# Side-chain preferences of a minibinder against arsenate reductase

A tyrosine with two prolines close by marks the loop where a 93-residue helical minibinder meets its target, a bacterial arsenate reductase.

Target sequence: MKNILVLCTGNSCRSQIAEGYLRHFAGDKATIYSAGIETHGVNPKAIQVMAEDGIDISKHTSNNVDEYVGIPFDYVITVCDNAKENCPYFPTNAEKFHHNFPDPARAQGSPDEVMNEFRRVRDMIKEWSASFVAEHLKD

Starting binder sequence: DEPLTEEDLQFARWLLRRFGGDLRRIRAFADYLEREASDPAVRASAAALRRLNGARGEDRLREFREFRRLARRGGGAAEQELYQLVVRYTRAQ

The two are predicted to dock like this:
Amino acid sequence: MKNILVLCTGNSCRSQIAEGYLRHFAGDKATIYSAGIETHGVNPKAIQVMAEDGIDISKHTSNNVDEYVGIPFDYVITVCDNAKENCPYFPTNAEKFHHNFPDPARAQGSPDEVMNEFRRVRDMIKEWSASFVAEHLKD
Amino acid sequence: DEPLTEEDLQFARWLLRRFGGDLRRIRAFADYLEREASDPAVRASAAALRRLNGARGEDRLREFREFRRLARRGGGAAEQELYQLVVRYTRAQ
């Protein structure tokens, strides 16, 4: 069984969505954690779009990465954009992965346009998460 | 000397955030590192951290690089111990 950490700046949108999908696809092959450095709770729009795809993340918490010192992670996935934000510092011997996803919380426009951006990013993360599990969590 | 990496900048921002920007606390933390660190590389880095705290201008960058270099000499385990000690120290405040 693997321990997997997903890191993003705020741990409110992208890493929460990734946690939901990674947990869904991995089942009992892995324990999935997510964290950030500027935590303000799980974004309600992220909860909504995940529920639209049948995954309940309403009970997820937004956690500072410092809470997870001492957990022996096998994989650490960073999903923030290093060029546009301050990605978390977290020293680890884990195998590291990076996949830049747009931050849907920065979307502007009508409420419908904002929600469509959340759905678009959700779908990107879903596809990536499924591929990650298939490639790295084989049985 | 190499330019500061993105990881060095992430570390610096994290460190200052943990201490609320209070440089006097960083000096006391160096004493804590010297007492509490089990990894020789982490313990050795305390001197550079003290020099960093007292440094001005270009000397600050040099001492920061030296602190990073010394702490990282012990590899991933040393960096993880340093991380844990910062969290433990600042949480107790």

This tyrosine, target Y89, is surrounded by side chains from binder helices 1, 4 and 5. Nearby, the target presents the acidic D66 on a helix and V69, P91 and T92 in loops. All structures and binding outcomes here are computed predictions, not measured results. Each round makes one mutation in the template, the best binder so far, and is judged against it.

## 1. Q80H

Binder Q80, on helix 5, rests against target T92. Histidine here is disfavored by the calculation. The variant has no reliable bound arrangement, so its contacts cannot explain the loss.

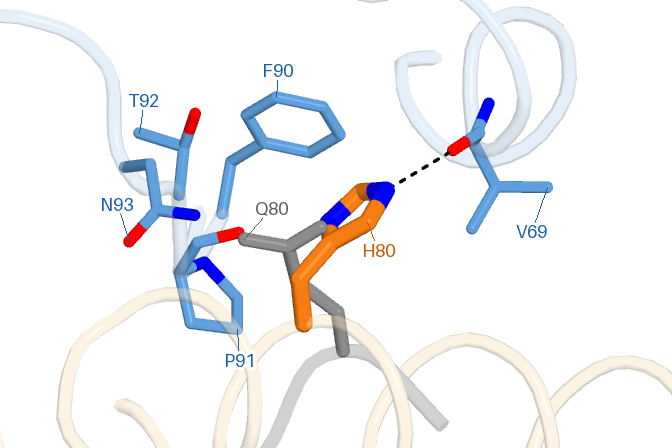
Q80H near target P91, T92 and N93, with the old side chain gray, the new one orange and target residues blue. Dashes in these pictures mark polar contacts in a single prediction; the text goes by what most predictions agree on, which may be fewer bonds.

## 2. Q80I

The same glutamine, lying against target T92, now becomes isoleucine. Predicted affinity is higher, and Q80I enters the template. I80 touches target P91 as well as T92, suggesting that a branched hydrocarbon suits the proline ring better than a polar side chain does.

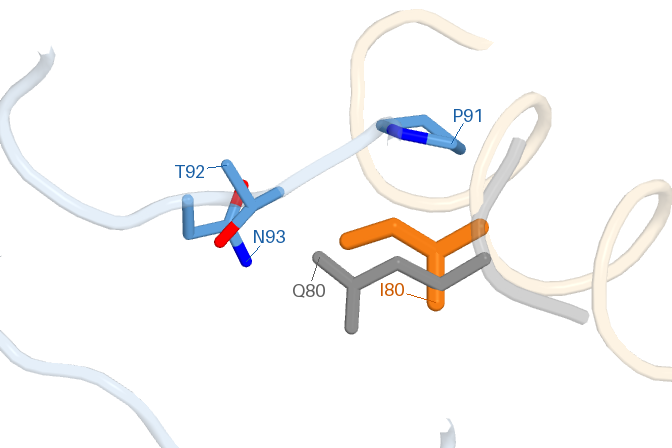
Q80I beside target P91, T92 and N93.

## 3. W14F

On helix 1, binder W14 hydrogen-bonds to target D66 and leans on Y89. Phenylalanine is predicted to be advantageous and is carried forward. F14 keeps the Y89 contact without the hydrogen bond, while binder R17 trades its salt bridge to target E38 for one to D66 and also meets I37. The smaller ring may give that arginine room to move.

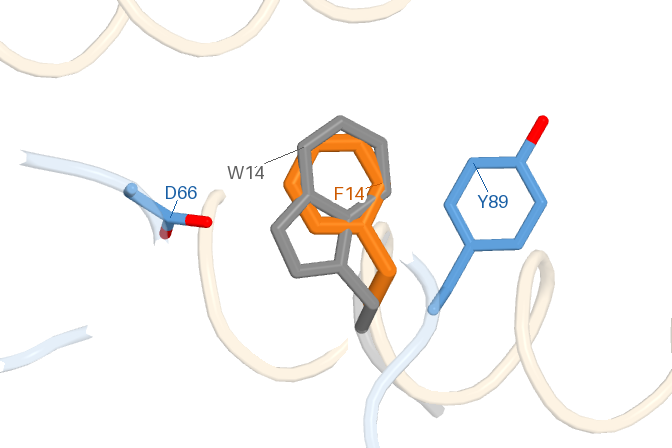
W14F with target D66 and Y89.

## 4. F11I

Binder F11 also lies against target Y89. With isoleucine in its place, computed binding goes down sharply. I11 still reaches Y89, but binder E7 no longer does, and binder R17 and Y83 lose their polar bonds to target D66. The aromatic ring probably helps seat the surrounding interface.

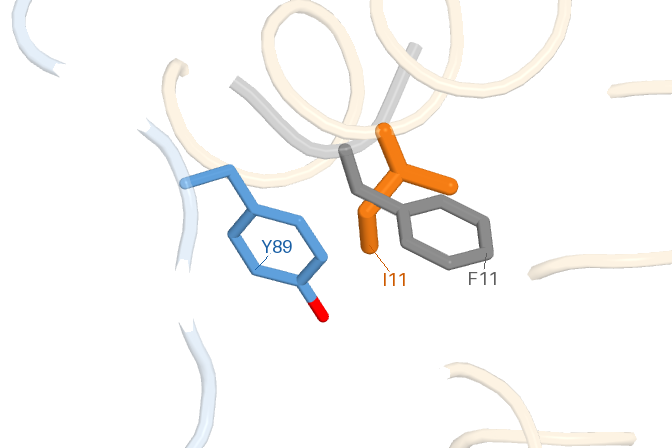
F11I next to target Y89.

## 5. E79R

Binder E79, on helix 5, only grazes target Y89 and P91. Reversing its charge is predicted to be very damaging. R79 makes marginal contact with P91 and T92. Binder E7 gains a hydrogen bond to Y89, but binder R17 loses its bridge to D66 and I80 leaves target T92. The long, positive side chain may unsettle its neighbors.

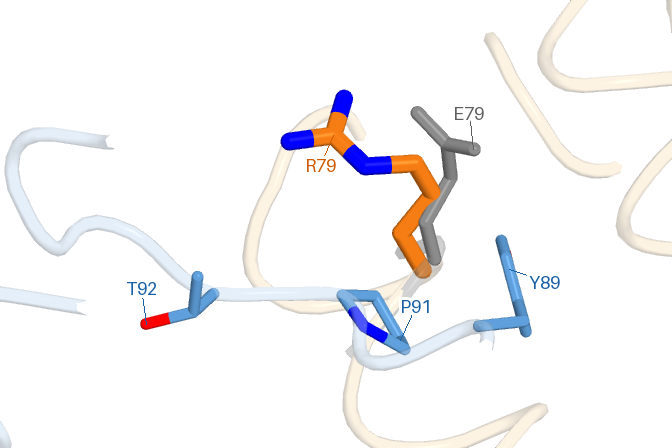
E79R near target Y89, P91 and T92.

## 6. F11R

Arginine replaces the binder F11 ring that contacts target Y89. The modelled interaction gets much weaker, and no dependable complex emerges. Taken with F11I, this suggests that neither an aliphatic nor a positive group can stand in for the ring.

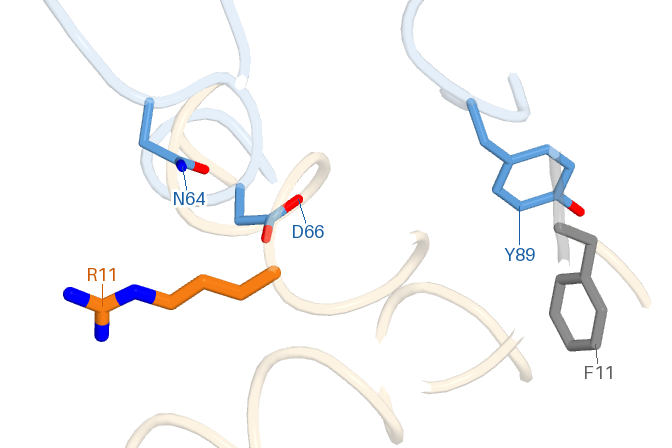
F11R superimposed on the template's pose, with target N64, D66 and Y89.

## 7. Y83D

Binder Y83, on helix 5, hydrogen-bonds to target D66 and nestles among V69, Y89, F90 and P91. Aspartate is strongly disfavored by the calculation, which cannot place the variant with confidence. It plausibly leaves a nonpolar hollow unfilled while bringing negative charge toward D66.

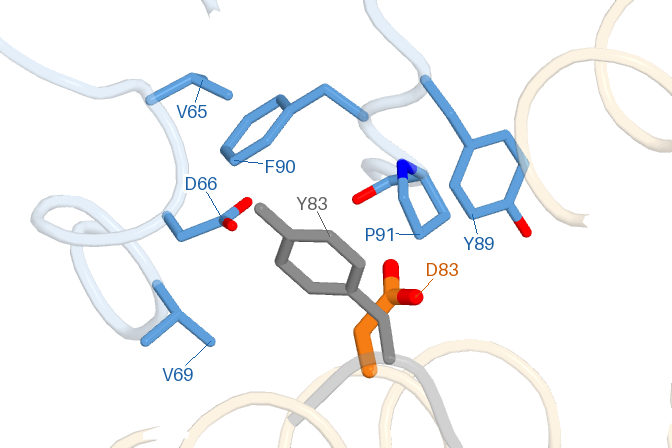
Y83D superimposed on the template's pose, with target D66, V69, Y89, F90 and P91.

## 8. G76V

Binder G76, on helix 5, has no consistent contact with the target. With valine, predicted affinity is much higher, and G76V joins the template. V76 meets target T92 and N93, apparently covering surface that glycine cannot reach.

Binder R68 and E79 also gain hydrogen bonds to target Y89, and binder Q10 reaches P88. Some packing is lost, between binder I80, Y83 and Q84 and target T92, F90 and V69 respectively, so the benefit may partly reflect a resettling of the whole interface.

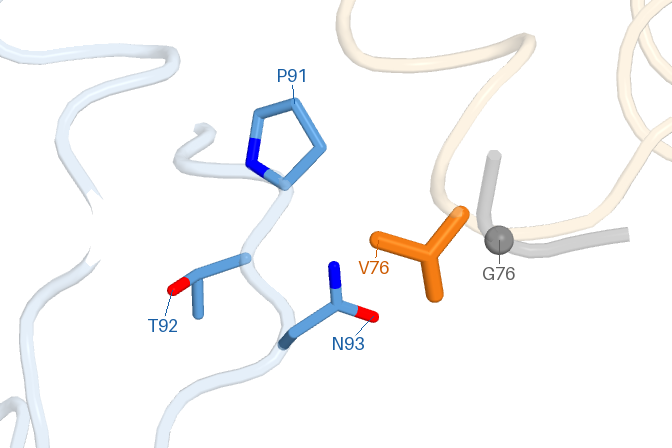
G76V beside target P91, T92 and N93.

## 9. Q84A

Binder Q84, on helix 5, now hydrogen-bonds to the backbone of target V69. Shortening it to alanine is predicted to be highly damaging. A84 scarcely reaches V69, binder I80 shifts from V69 to T92, and binder R68 loses its bond to Y89. The amide likely anchors this part of the helix.

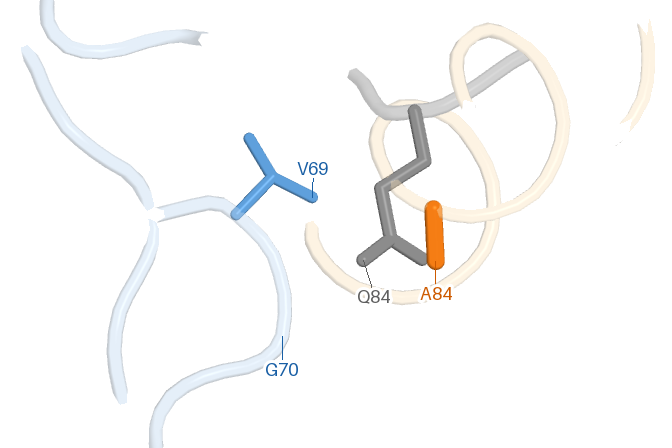
Q84A near target V69 and G70.

## 10. I80M

Binder I80 sits against target V69 and P91 in the current template. With methionine, computed binding goes down. M80 contacts P91 and T92, and binder Q84 exchanges its hydrogen bond to V69 for simple packing. Nonpolar character alone seems insufficient, and isoleucine's compact branching may position the helix better.

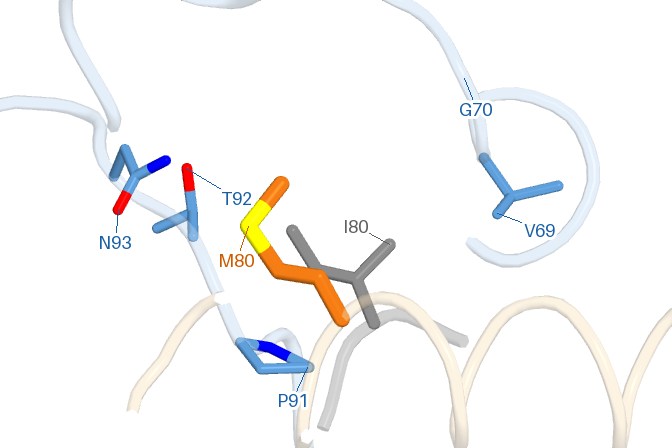
I80M among target V69, P91 and T92.

## 11. E7M

Binder E7, on helix 1, flanks target Y89. Changing it to methionine lowers predicted affinity. M7 still touches Y89, but binder Q10 loses its packing against target C87 and P88, and binder R68 its bond to Y89. The glutamate's charge may help organize these neighbors.

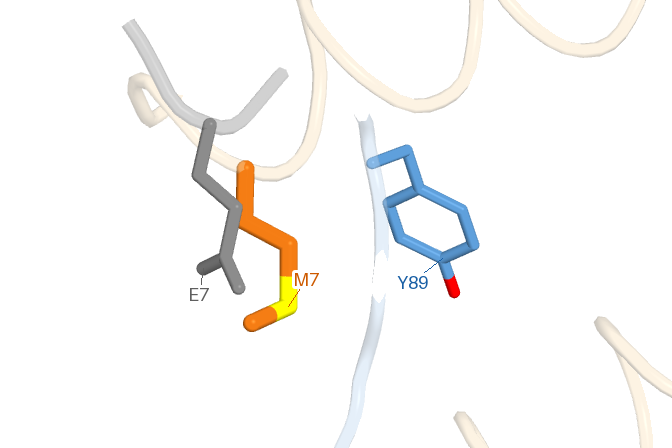
E7M alongside target Y89.

## 12. Q10W

Binder Q10, on helix 1, hydrogen-bonds to the backbone of target C87 and lies along C87, P88 and Y89. Tryptophan makes the modelled interaction far weaker. W10 touches target I37, P88 and Y89 but lacks the backbone bond, and binder F11 and R68 disengage from Y89. Despite added packing from helix 5, the bulky ring seems to disturb the fit around the tyrosine.

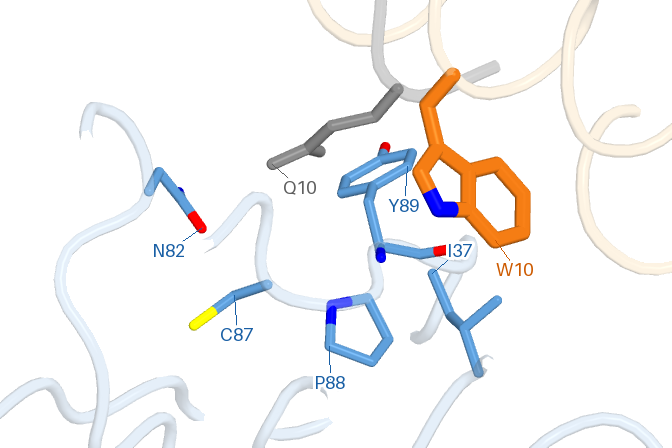
Q10W with target I37, C87, P88 and Y89.

## 13. R68E

From helix 4, binder R68 hydrogen-bonds to target Y89. When it becomes glutamate, predicted affinity is far lower, and the binding mode becomes uncertain. Losing a hydrogen-bond donor and adding an acid near binder E7 and E79 are both possible causes.

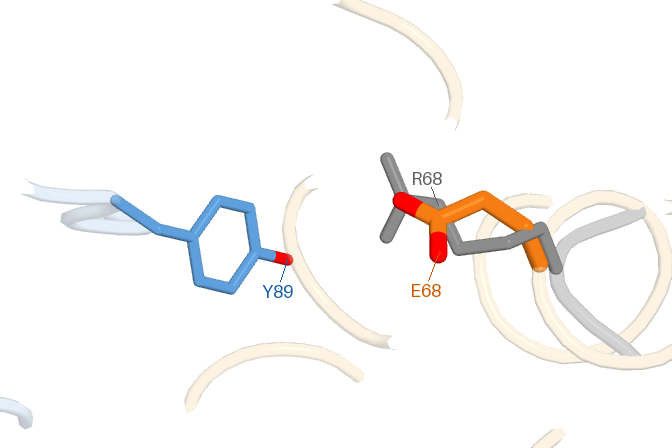
R68E near target Y89.

## 14. L61V

Binder L61, on helix 4, makes no sustained contact with the target. Valine is predicted to be tolerated, with essentially no change, and the template keeps leucine. V61 likewise stays out of the interface, which probably explains the indifference.

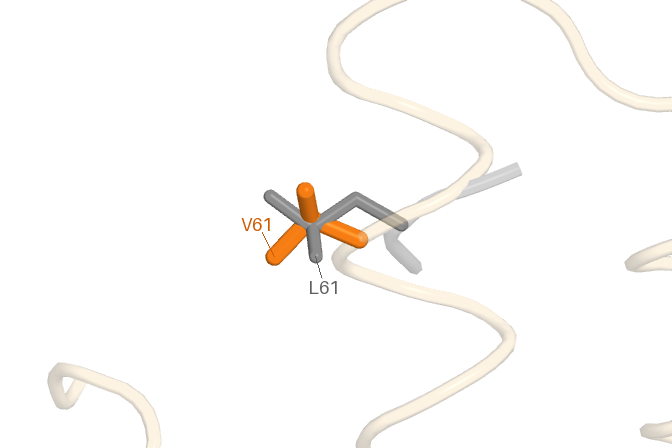
L61V, with no target residue near enough to draw.

## 15. E79W

Binder E79 now hydrogen-bonds to target Y89 and rests on P91. With tryptophan, computed binding goes down steeply, and no trustworthy placement is found. Together with E79R, this suggests a need for glutamate's charge, its smaller size or both.

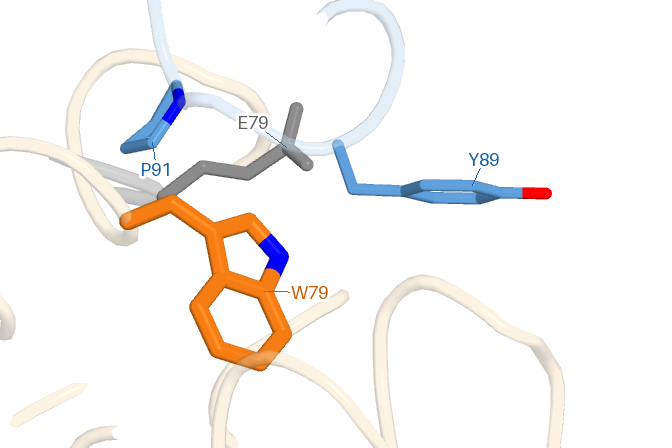
E79W beside target Y89 and P91.

## 16. R88A

Binder R88 lies on helix 5 without a regular partner on the target. Alanine leaves predicted affinity about the same and is not carried forward. A88 has no lasting contact either, so the arginine appears dispensable at this interface.

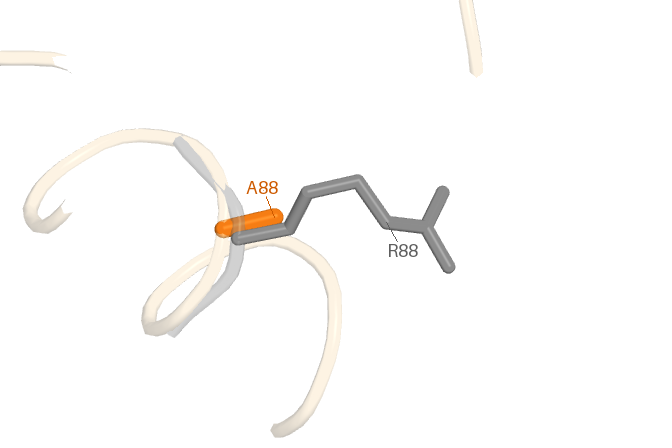
R88A, with no target residue within drawing range.

## What the predictions favor

The best design overall is W14F+G76V+Q80I. Its predicted affinity is far higher than that of the starting binder, and its interface is modelled with confidence.

Final binder sequence: DEPLTEEDLQFARFLLRRFGGDLRRIRAFADYLEREASDPAVRASAAALRRLNGARGEDRLREFREFRRLARRGGVAAEIELYQLVVRYTRAQ

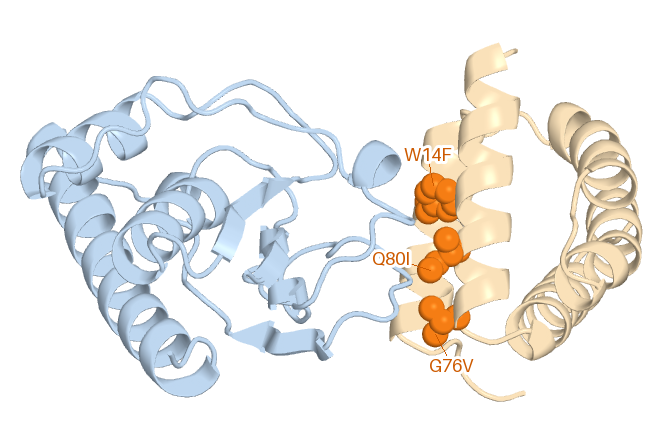
The final complex, with the target pale blue, the binder pale orange and the side chains changed by W14F+G76V+Q80I as orange spheres.

The predictions favor a binder that encloses target Y89 with both rings and polar groups. Binder F11, F14 and Y83 provide the aromatic surfaces, E7 flanks the tyrosine, and R68 and E79 hydrogen-bond to it. Glutamines at binder positions 10 and 84 hold the target backbone at C87 and V69. Along the target surface formed by V69 and P91 to N93, compact branched hydrocarbons are preferred, with valine at binder position 76 and isoleucine at 80.

On the acidic side of the site, target D66 is met by binder Y83, R17 and R18, and target E67 by binder R91, although these arginines are not tested by mutation. Binder positions 61 and 88, outside the interface, accept the smaller residues tried.

The calculations argue against removing the binder's rings at 11 and 83, reversing the charge at 68 or 79, placing tryptophan at 10, 14 or 79, truncating Q84, or using methionine at 7 or 80. Added nonpolar surface is favored where it fits the target loop and leaves the hydrogen bonds to Y89 and the target backbone intact.